The target is a protein from Enterobacteriaceae that contains a DUF1311 domain, and the sequence used here may cover only that part of it. The binding site is a largely helical surface, with hydrophobic side chains in the middle and charged residues and loops around the edges.

Target sequence: MKLNIILSTLLLTVSCAGSAASFDCHRATGTDEKTICTDRQLSELDTEMAIKYHWLKGLAGMGVAGEMEDTQRAWLKKRQSCGSDSACLRTRYRQRIQALDKIYDSIPGPVI

The starting design was an 82-residue minibinder with three helices: DDDEKAARISRLKEKLFIIEKKIEEKLEKKGLDRQVEFFADFFDFFIEKFAKKYKDNPEELIEKLEKLIRVLEEILDLLANQ

Here is the predicted structure of the unmutated complex.
């Protein structure tokens, strides 16, 4: 005789399914954020985006860094509009990563 | 002098590789193997680009390596808080 039901319930409550580098999953309030935290692929895309964003912004001059902050803010609103639609969220993340990769390809040009 | 700058560049590269490994360890602990791969590629790409662009300008290379250290320390802190 096994108590699998109790163990399963505890695993769901203890397991923080995803992590995100750009926000704290324990304090997530938006439906987009909650969806990202429960989807491994979205969590991985968020981590890649956050690392690239901070890397490139940290090496950029003040003008480019400010532009990156503005475009990140605008992108976050677009991500929010996806709600819980995982395909929409994946598209938003891949598009943002592609935009960051274009900045990356211009280095060590005028950006750095 | 040139010997002093070369020694400083060597120490900065050593510190960068240590921080890079710490970031990889954090990503590995989270099971983020794909992210380990892209991060290592990203790091190698930047080190190679800096070495190529500033090969005749050690003062600028030193400045860029110091800036990259601060950026990687920020990324390491970002990953530690999750």
């Amino acid at each position: 005789m096994k108590l699998n039901i109790i163990l399963s319930t505890l695993l769901l409550t203890v397991s923080c399914a995803g992590s995100a580098a750009s926000f704290d999953c324990h304090r997530a309030t938006g439906t987009d954020e909650k969806t990202i935290c429960t989807d491994r692929q979205l969590s991985e895309l968020d981590t890649e985006m956050a690392i690239k964003y901070h890397w490139l912004k940290g090496l950029a001059g003040m003008g480019v860094a400010g532009e990156m902050e503005d475009t990140q803010r605008a992108w976050l609103k677009k991500r929010q509009s996806c709600g819980s639609d995982s395909a929409c969220l994946r598209t938003r993340y891949r598009q943002r990563i592609q935009a960051l990769d274009k900045i990356y390809d211009s280095i060590p040009g005028p950006v750095i | 002098d040139d010997d002093e700058k070369a020694a400083r560049i060597s120490r900065l590269k050593e510190k960068l590789f240590i921080i890079e490994k710490k970031i990889e360890e954090k990503l590995e602990k989270k099971g983020l193997d794909r992210q380990v791969e892209f991060f290592a590629d990203f790091f190698d790409f930047f080190i190679e680009k800096f070495a190529k662009k500033y090969k005749d300008n050690p003062e600028e290379l030193i400045e860029k390596l110091e800036k990259l250290i601060r950026v990687l320390e920020e990324i390491l802190d970002l990953l530690a808080n999750q």

Its second helix laid a row of phenylalanines across target residues I51, W55, L59 and Y104, while its third ran past the target's H54 and W55 toward the loop around A21. The end of the first helix and the turn after it lay near target R40 and E44. Every structure and change in binding described here was computed, and none was measured. Each mutant was built from, and compared with, the best design up to that point, called the working design. Edits always refer to binder residues.

## Mutant 1: L27Y and Q35K

With L27Y and Q35K, predicted affinity was much lower. In the first helix, L27 had rested against target I51, while Q35 in the second only grazed target E44 and E48. A lysine might seem a good partner for those glutamates, but the mutant could not be placed reliably on the target, so contacts offered no explanation.

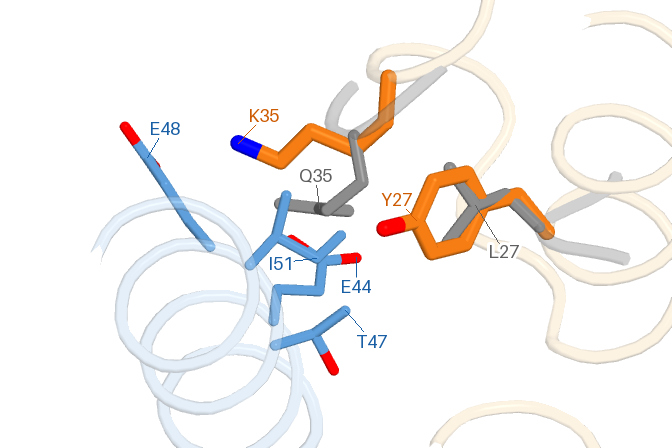
Q35K and L27Y, overlaid on the earlier pose near target E44, T47, E48 and I51, with old side chains in gray, new ones in orange and target residues in blue. The close-ups each come from a single predicted structure, whose polar contacts are dashed; some don't hold up in repeat predictions, and the text doesn't count them.

## Mutant 2: R34Y and V71L

R34Y and V71L together were predicted to be strongly deleterious. R34 had no consistent partner, whereas V71, in the third helix, sat against target W55, G58 and L59. A longer leucine may have crowded that close approach, but with no dependable pose and two edits, this remained a guess.

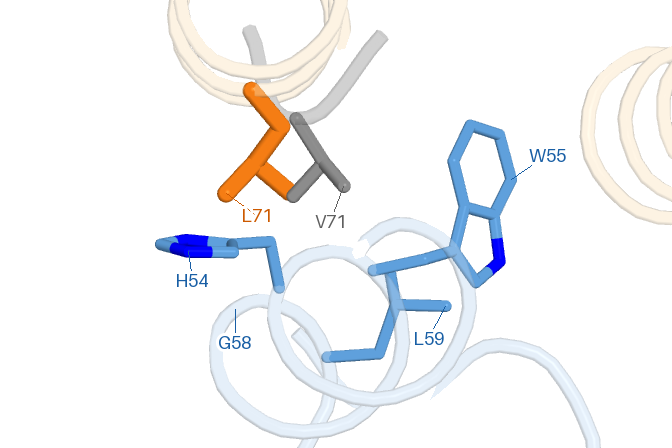
V71L beside target H54, W55, G58 and L59.

## Mutant 3: K64I and L78W

The pair K64I and L78W lowered predicted affinity sharply. Position 64 lost its faint touch on target I112. Near the end of the third helix, W78 kept leucine's contacts with target A21 and H54, added S22 and A50, and hydrogen-bonded to the A21 backbone. However, binder I75 came off target I51, and binder K30 lost its backbone hydrogen bond to target R40. The bulky ring may have gained its contacts at the expense of the wider fit.

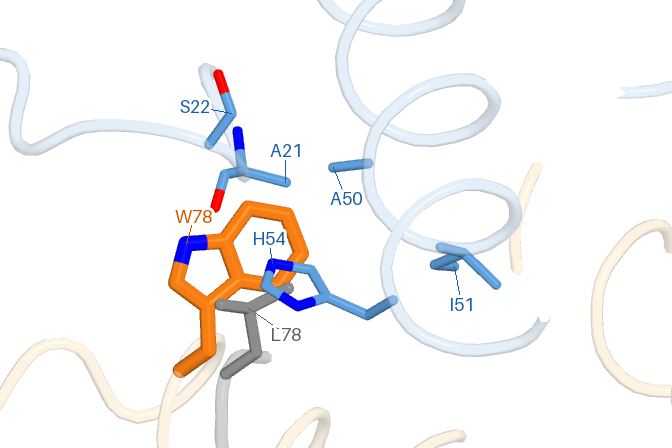
L78W among target A21, S22, A50, I51 and H54.

## Mutant 4: F43L

F43L was predicted to be deleterious. Both side chains touched target W55, but hydrogen bonds disappeared elsewhere, from binder K30 to target R40 and from binder E74 to target H54. The larger aromatic ring probably seated the binder better against the tryptophan.

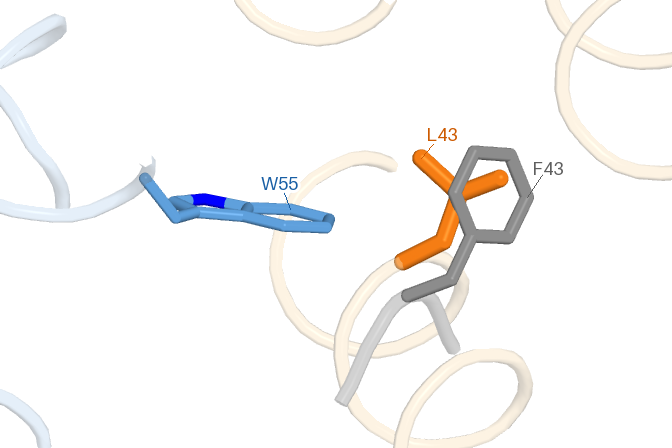
F43L next to target W55.

## Mutant 5: L78M

L78M raised predicted affinity and became the working design. Methionine retained target A21 and H54 and reached A50 and I51 as well. Binder F50 also met target I112, although binder E74 lost its hydrogen bond to target H54. A flexible, unbranched chain plausibly fitted this space more easily than leucine or tryptophan.

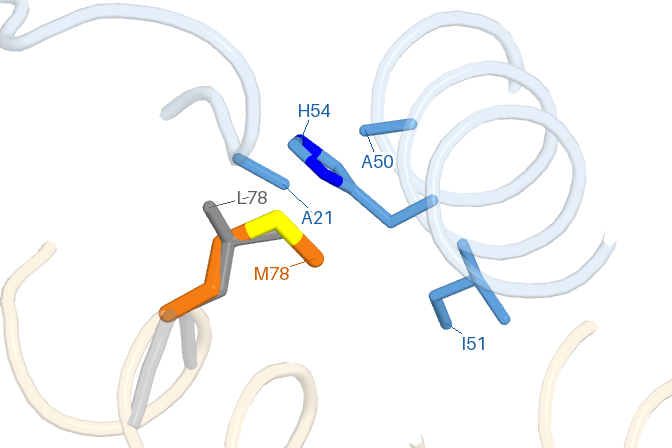
L78M with target A21, A50, I51 and H54.

## Mutant 6: L72Q

Predicted affinity for L72Q was far lower. Glutamine still touched target W55, as leucine had from the third helix, but binder F38 lost target E48 and I51, and binder F42 lost target K52. Burying a polar amide in this hydrophobic cluster may have disturbed the neighboring helix.

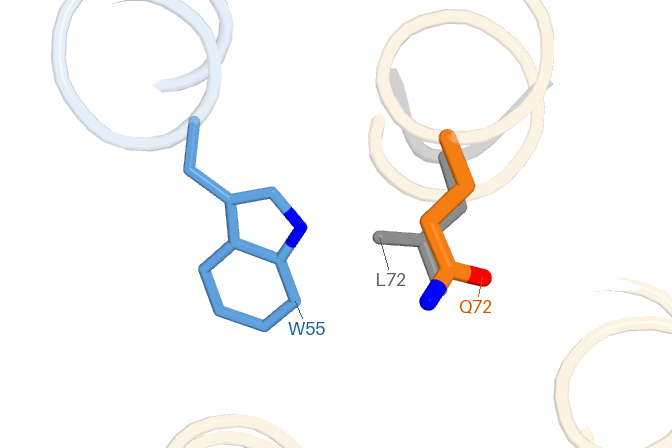
L72Q beside target W55.

## Mutant 7: K49V and M78I

Combining K49V with M78I was predicted to be highly deleterious. K49 had lain along target I107 and P108, hydrogen-bonding to the I107 backbone, and M78 had filled the space by target A50 and H54. Both replacements are beta-branched, which helices tend to disfavor, but no trustworthy pose emerged to show what had changed.

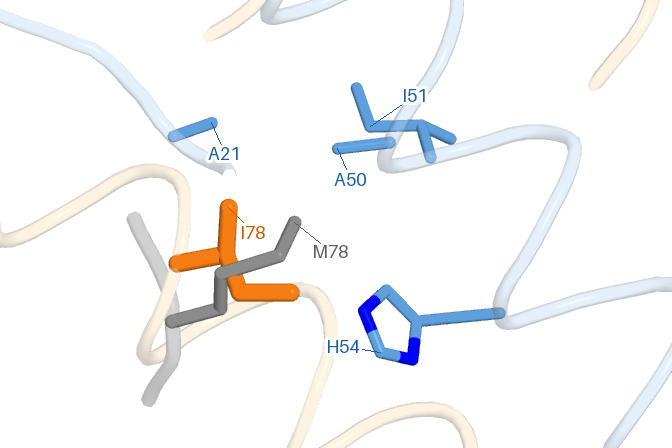
M78I near target A21, A50, I51 and H54.

## Mutant 8: Q35L and K49A

Q35L with K49A was predicted to be beneficial, and both edits entered the working design. Q35, which by now hydrogen-bonded to the backbone of target E44, gave way to a leucine lying against target T47 and E48. A49 gave up lysine's hold on target I107 and P108 and touched I112 instead. Nearby, binder F45 and F46 gained target I107 and V111, respectively, though at the far end binder M78 and Q82 lost target A21 and A20. Both new residues favor helices, and nonpolar packing may have outweighed the lost hydrogen bonds, but neither edit could be credited alone.

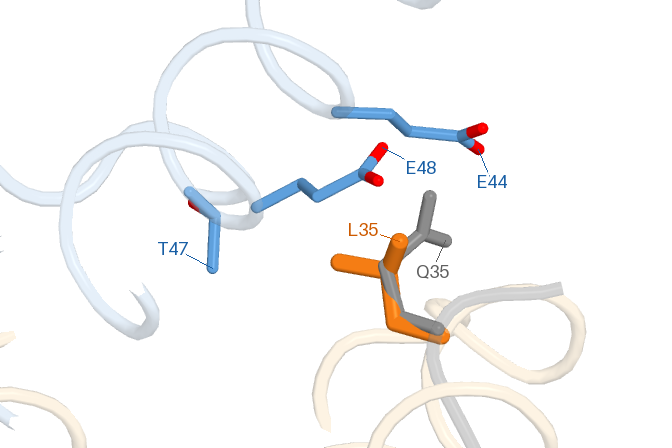
Q35L alongside target E44, T47 and E48.

## Mutant 9: L27Y and F45N

L27Y and F45N brought a large drop in predicted affinity. Y27 rested on target I51, which leucine now only brushed, but N45 kept none of phenylalanine's contacts with target Y104, I107 and I112. The binder shifted, and its K30 and G31 lost their backbone hydrogen bonds to target R40. Losing an aromatic anchor could account for this, although L27Y had also been part of an earlier steep decline.

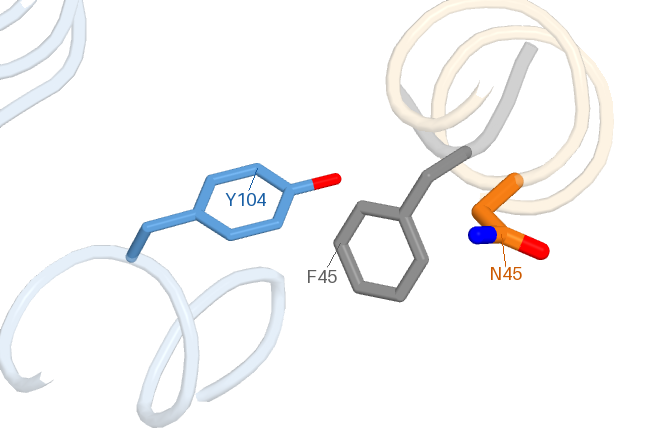
F45N near target Y104, with the earlier binder overlaid on the mutant's pose.

## Mutant 10: F50V and I75L

For F50V plus I75L, predicted affinity fell a long way. V50 kept target I112 but no longer reached L59, and L75 kept target I51 but lost W55. Binder F42 also came away from target W55 and L56. Both edits preserved hydrophobicity, which suggested that size and shape mattered too.

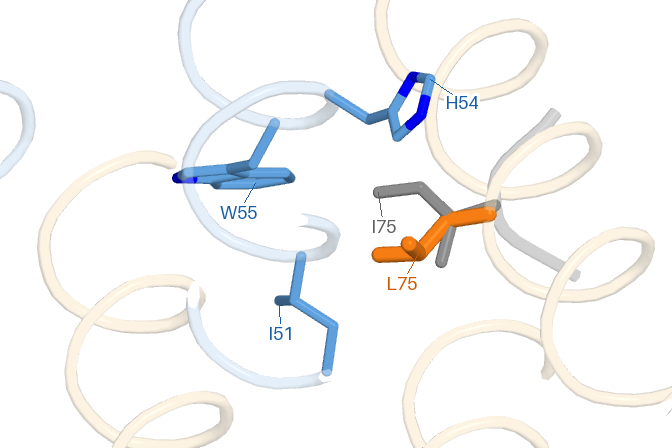
I75L by target I51, H54 and W55.

## Mutant 11: R34Y and F42M

R34Y and F42M gave lower predicted affinity. R34 had by now formed a salt bridge with target E44, which tyrosine traded for a hydrogen bond to target E48. At the center of the second helix, M42 held target W55 and Y104 but lost phenylalanine's contacts with K52 and L56. Either the missing charge or the narrower side chain could have been responsible.

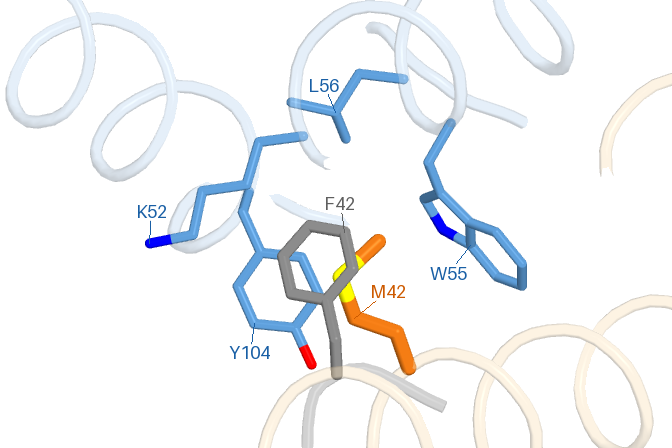
F42M among target K52, W55, L56 and Y104.

## Mutant 12: F46I and K53S

The combination of F46I and K53S was predicted to be deleterious. F46 had been surrounded by target W55, L56, L59, Y104, V111 and I112, and isoleucine kept only W55, L59 and I112. Serine lost lysine's packing and hydrogen bond at target I112, the last residue of the chain shown. Both replacements seemed too short to do the same work.

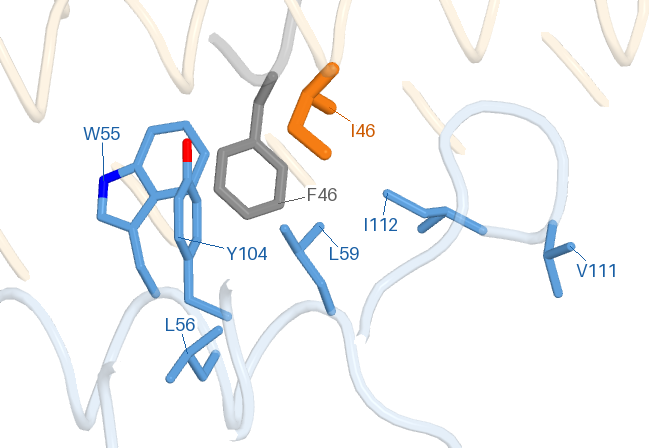
F46I with target W55, L56, L59, Y104, V111 and I112.

## Mutant 13: F38R and F43L

With F38R and F43L, predicted affinity was much lower. F38 had covered target E48, I51 and K52. Arginine instead formed a salt bridge with target D101, while bringing its positive charge close to target K52. L43 still touched target W55. Since F43L alone had lowered predicted affinity earlier, repulsion and lost packing at position 38 were probably only part of the cost.

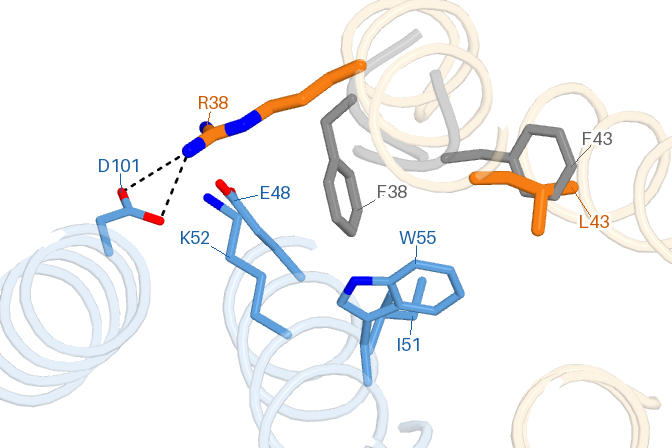
F38R and F43L near target E48, I51, K52, W55 and D101.

## Mutant 14: K67E

K67E reduced predicted affinity. From the third helix, lysine had lain against target L59 and hydrogen-bonded to its backbone, whereas glutamate only skimmed target G58 and L59. Exposed carbonyls at the end of a helix suit a positively charged hydrogen-bond donor, which likely explained the preference for lysine.

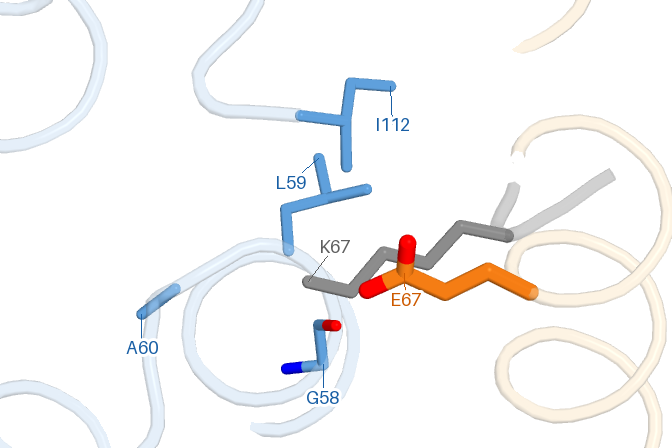
K67E beside target G58, L59, A60 and I112.

## Mutant 15: K67Y

K67Y was predicted to be strongly deleterious. Tyrosine settled on target G58 without retaining the L59 hydrogen bond, and binder F38, F42 and F45 lost target I51, L56 and I107, respectively. Beyond removing the charge, the rigid ring may have nudged the binder out of position.

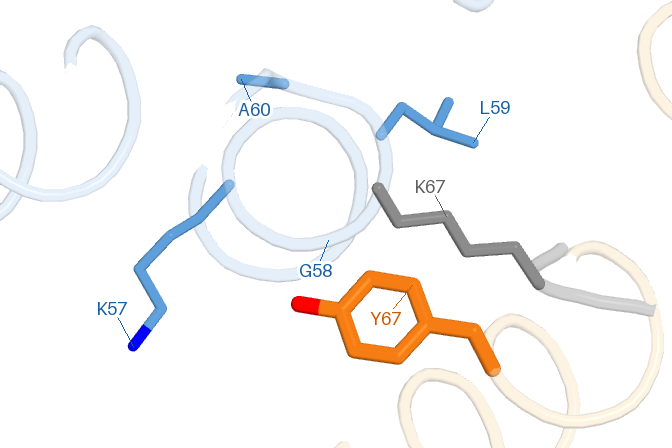
K67Y beside target K57, G58, L59 and A60.

## Mutant 16: Q82N

Predicted affinity was higher with Q82N, which was carried into the working design. At the binder's C-terminus, glutamine had made only glancing contact with target D24. Asparagine hydrogen-bonded to the backbone of target A21 and nestled against S22 and F23. The shorter side chain apparently held its amide at a better distance from this loop.

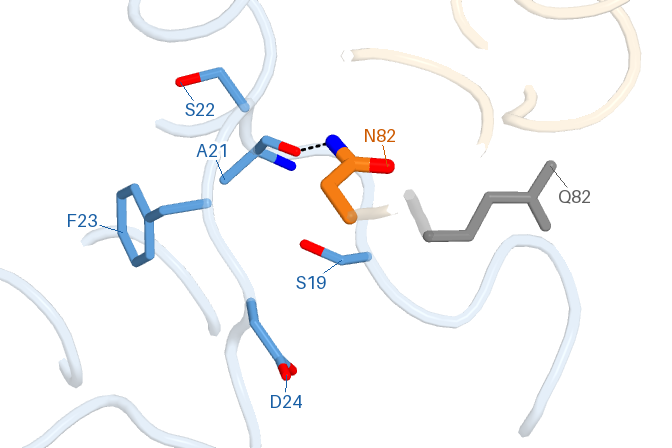
Q82N by target S19, A21, S22, F23 and D24.

## Mutant 17: F45E

F45E was predicted to be deleterious. Glutamate hydrogen-bonded to target Y104 but gave up the ring's packing on Y104 and I112, and neighboring binder residues F46 and A49 also lost target I112. As with asparagine at this position, a polar group seemed a poor substitute for hydrophobic cover.

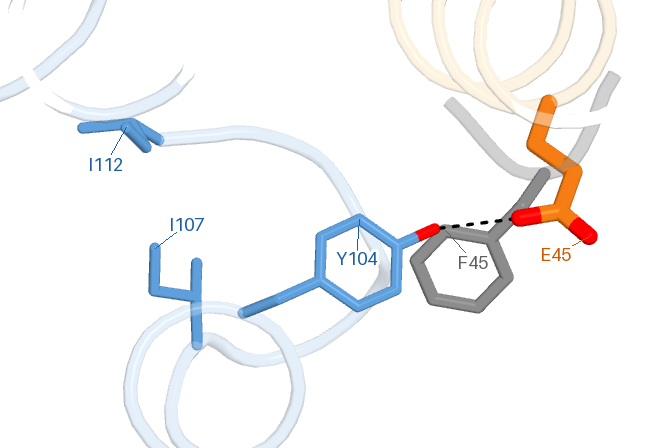
F45E near target Y104, I107 and I112.

## Mutant 18: F50L

F50L lowered predicted affinity substantially. Phenylalanine had bridged target L59 and I112, and leucine held neither consistently. Binder F42 also lost target K52 and L56, and binder R34 lost its salt bridge to target E44. Like valine, leucine appeared too small to span the gap.

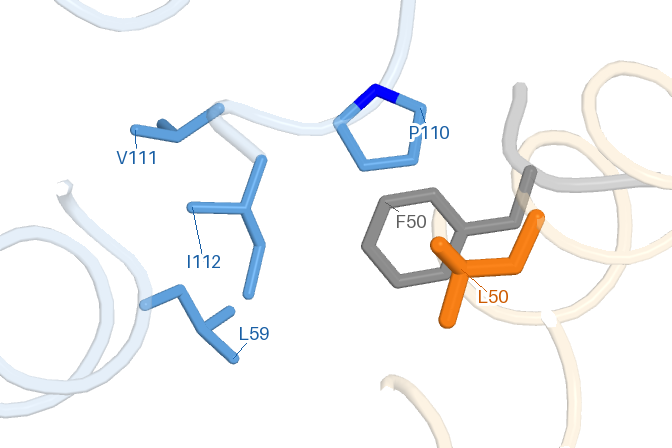
F50L with target L59, P110, V111 and I112.

## The resulting design

The best design overall was mutant 16, carrying Q35L, K49A, L78M and Q82N. Its predicted affinity was much higher than that of the starting design, and its interface was modelled with confidence.

Final sequence: DDDEKAARISRLKEKLFIIEKKIEEKLEKKGLDRLVEFFADFFDFFIEAFAKKYKDNPEELIEKLEKLIRVLEEILDMLANN

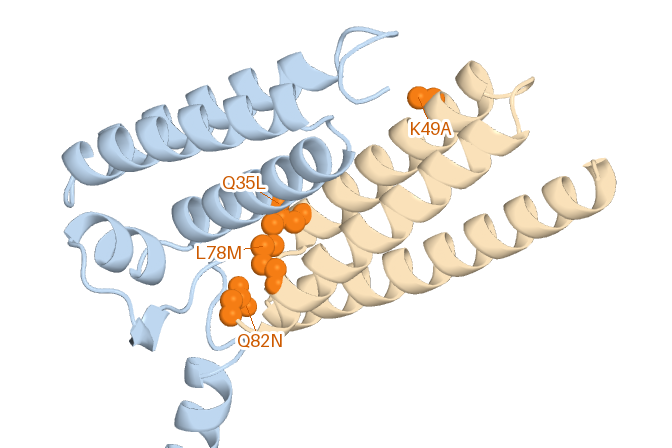
The final complex, with the target in pale blue, the binder in pale orange and side chains that differ from the start as orange spheres.

## What this target wants

The predictions favored a broad hydrophobic face centered on target W55 and extending to I51, L59, Y104 and I112. Binder F38, F39, F42, F43, F45, F46 and F50 carried much of it, with V71, L72 and I75 closing in from the third helix. Single edits supported phenylalanine at 43, 45 and 50 and leucine at 72. The evidence for 38, 42, 46, 71 and 75 came only from paired edits, and 39 was never varied.

Around the rim, the predictions favored a flexible methionine at binder position 78, leucine at 35 together with alanine at 49, and polar residues that reach the target's backbone: K67 at target L59, N82 at target A21 and, less certainly, K53 at target I112. Binder R34 faced target E44 and E48 with a complementary charge.

The changes to avoid, by these predictions, were shrinking the aromatic side chains, putting polar groups into the hydrophobic face and replacing binder K67 with an acid or a bulky ring. A new hydrogen bond or salt bridge did not raise predicted affinity when the central packing loosened along with it.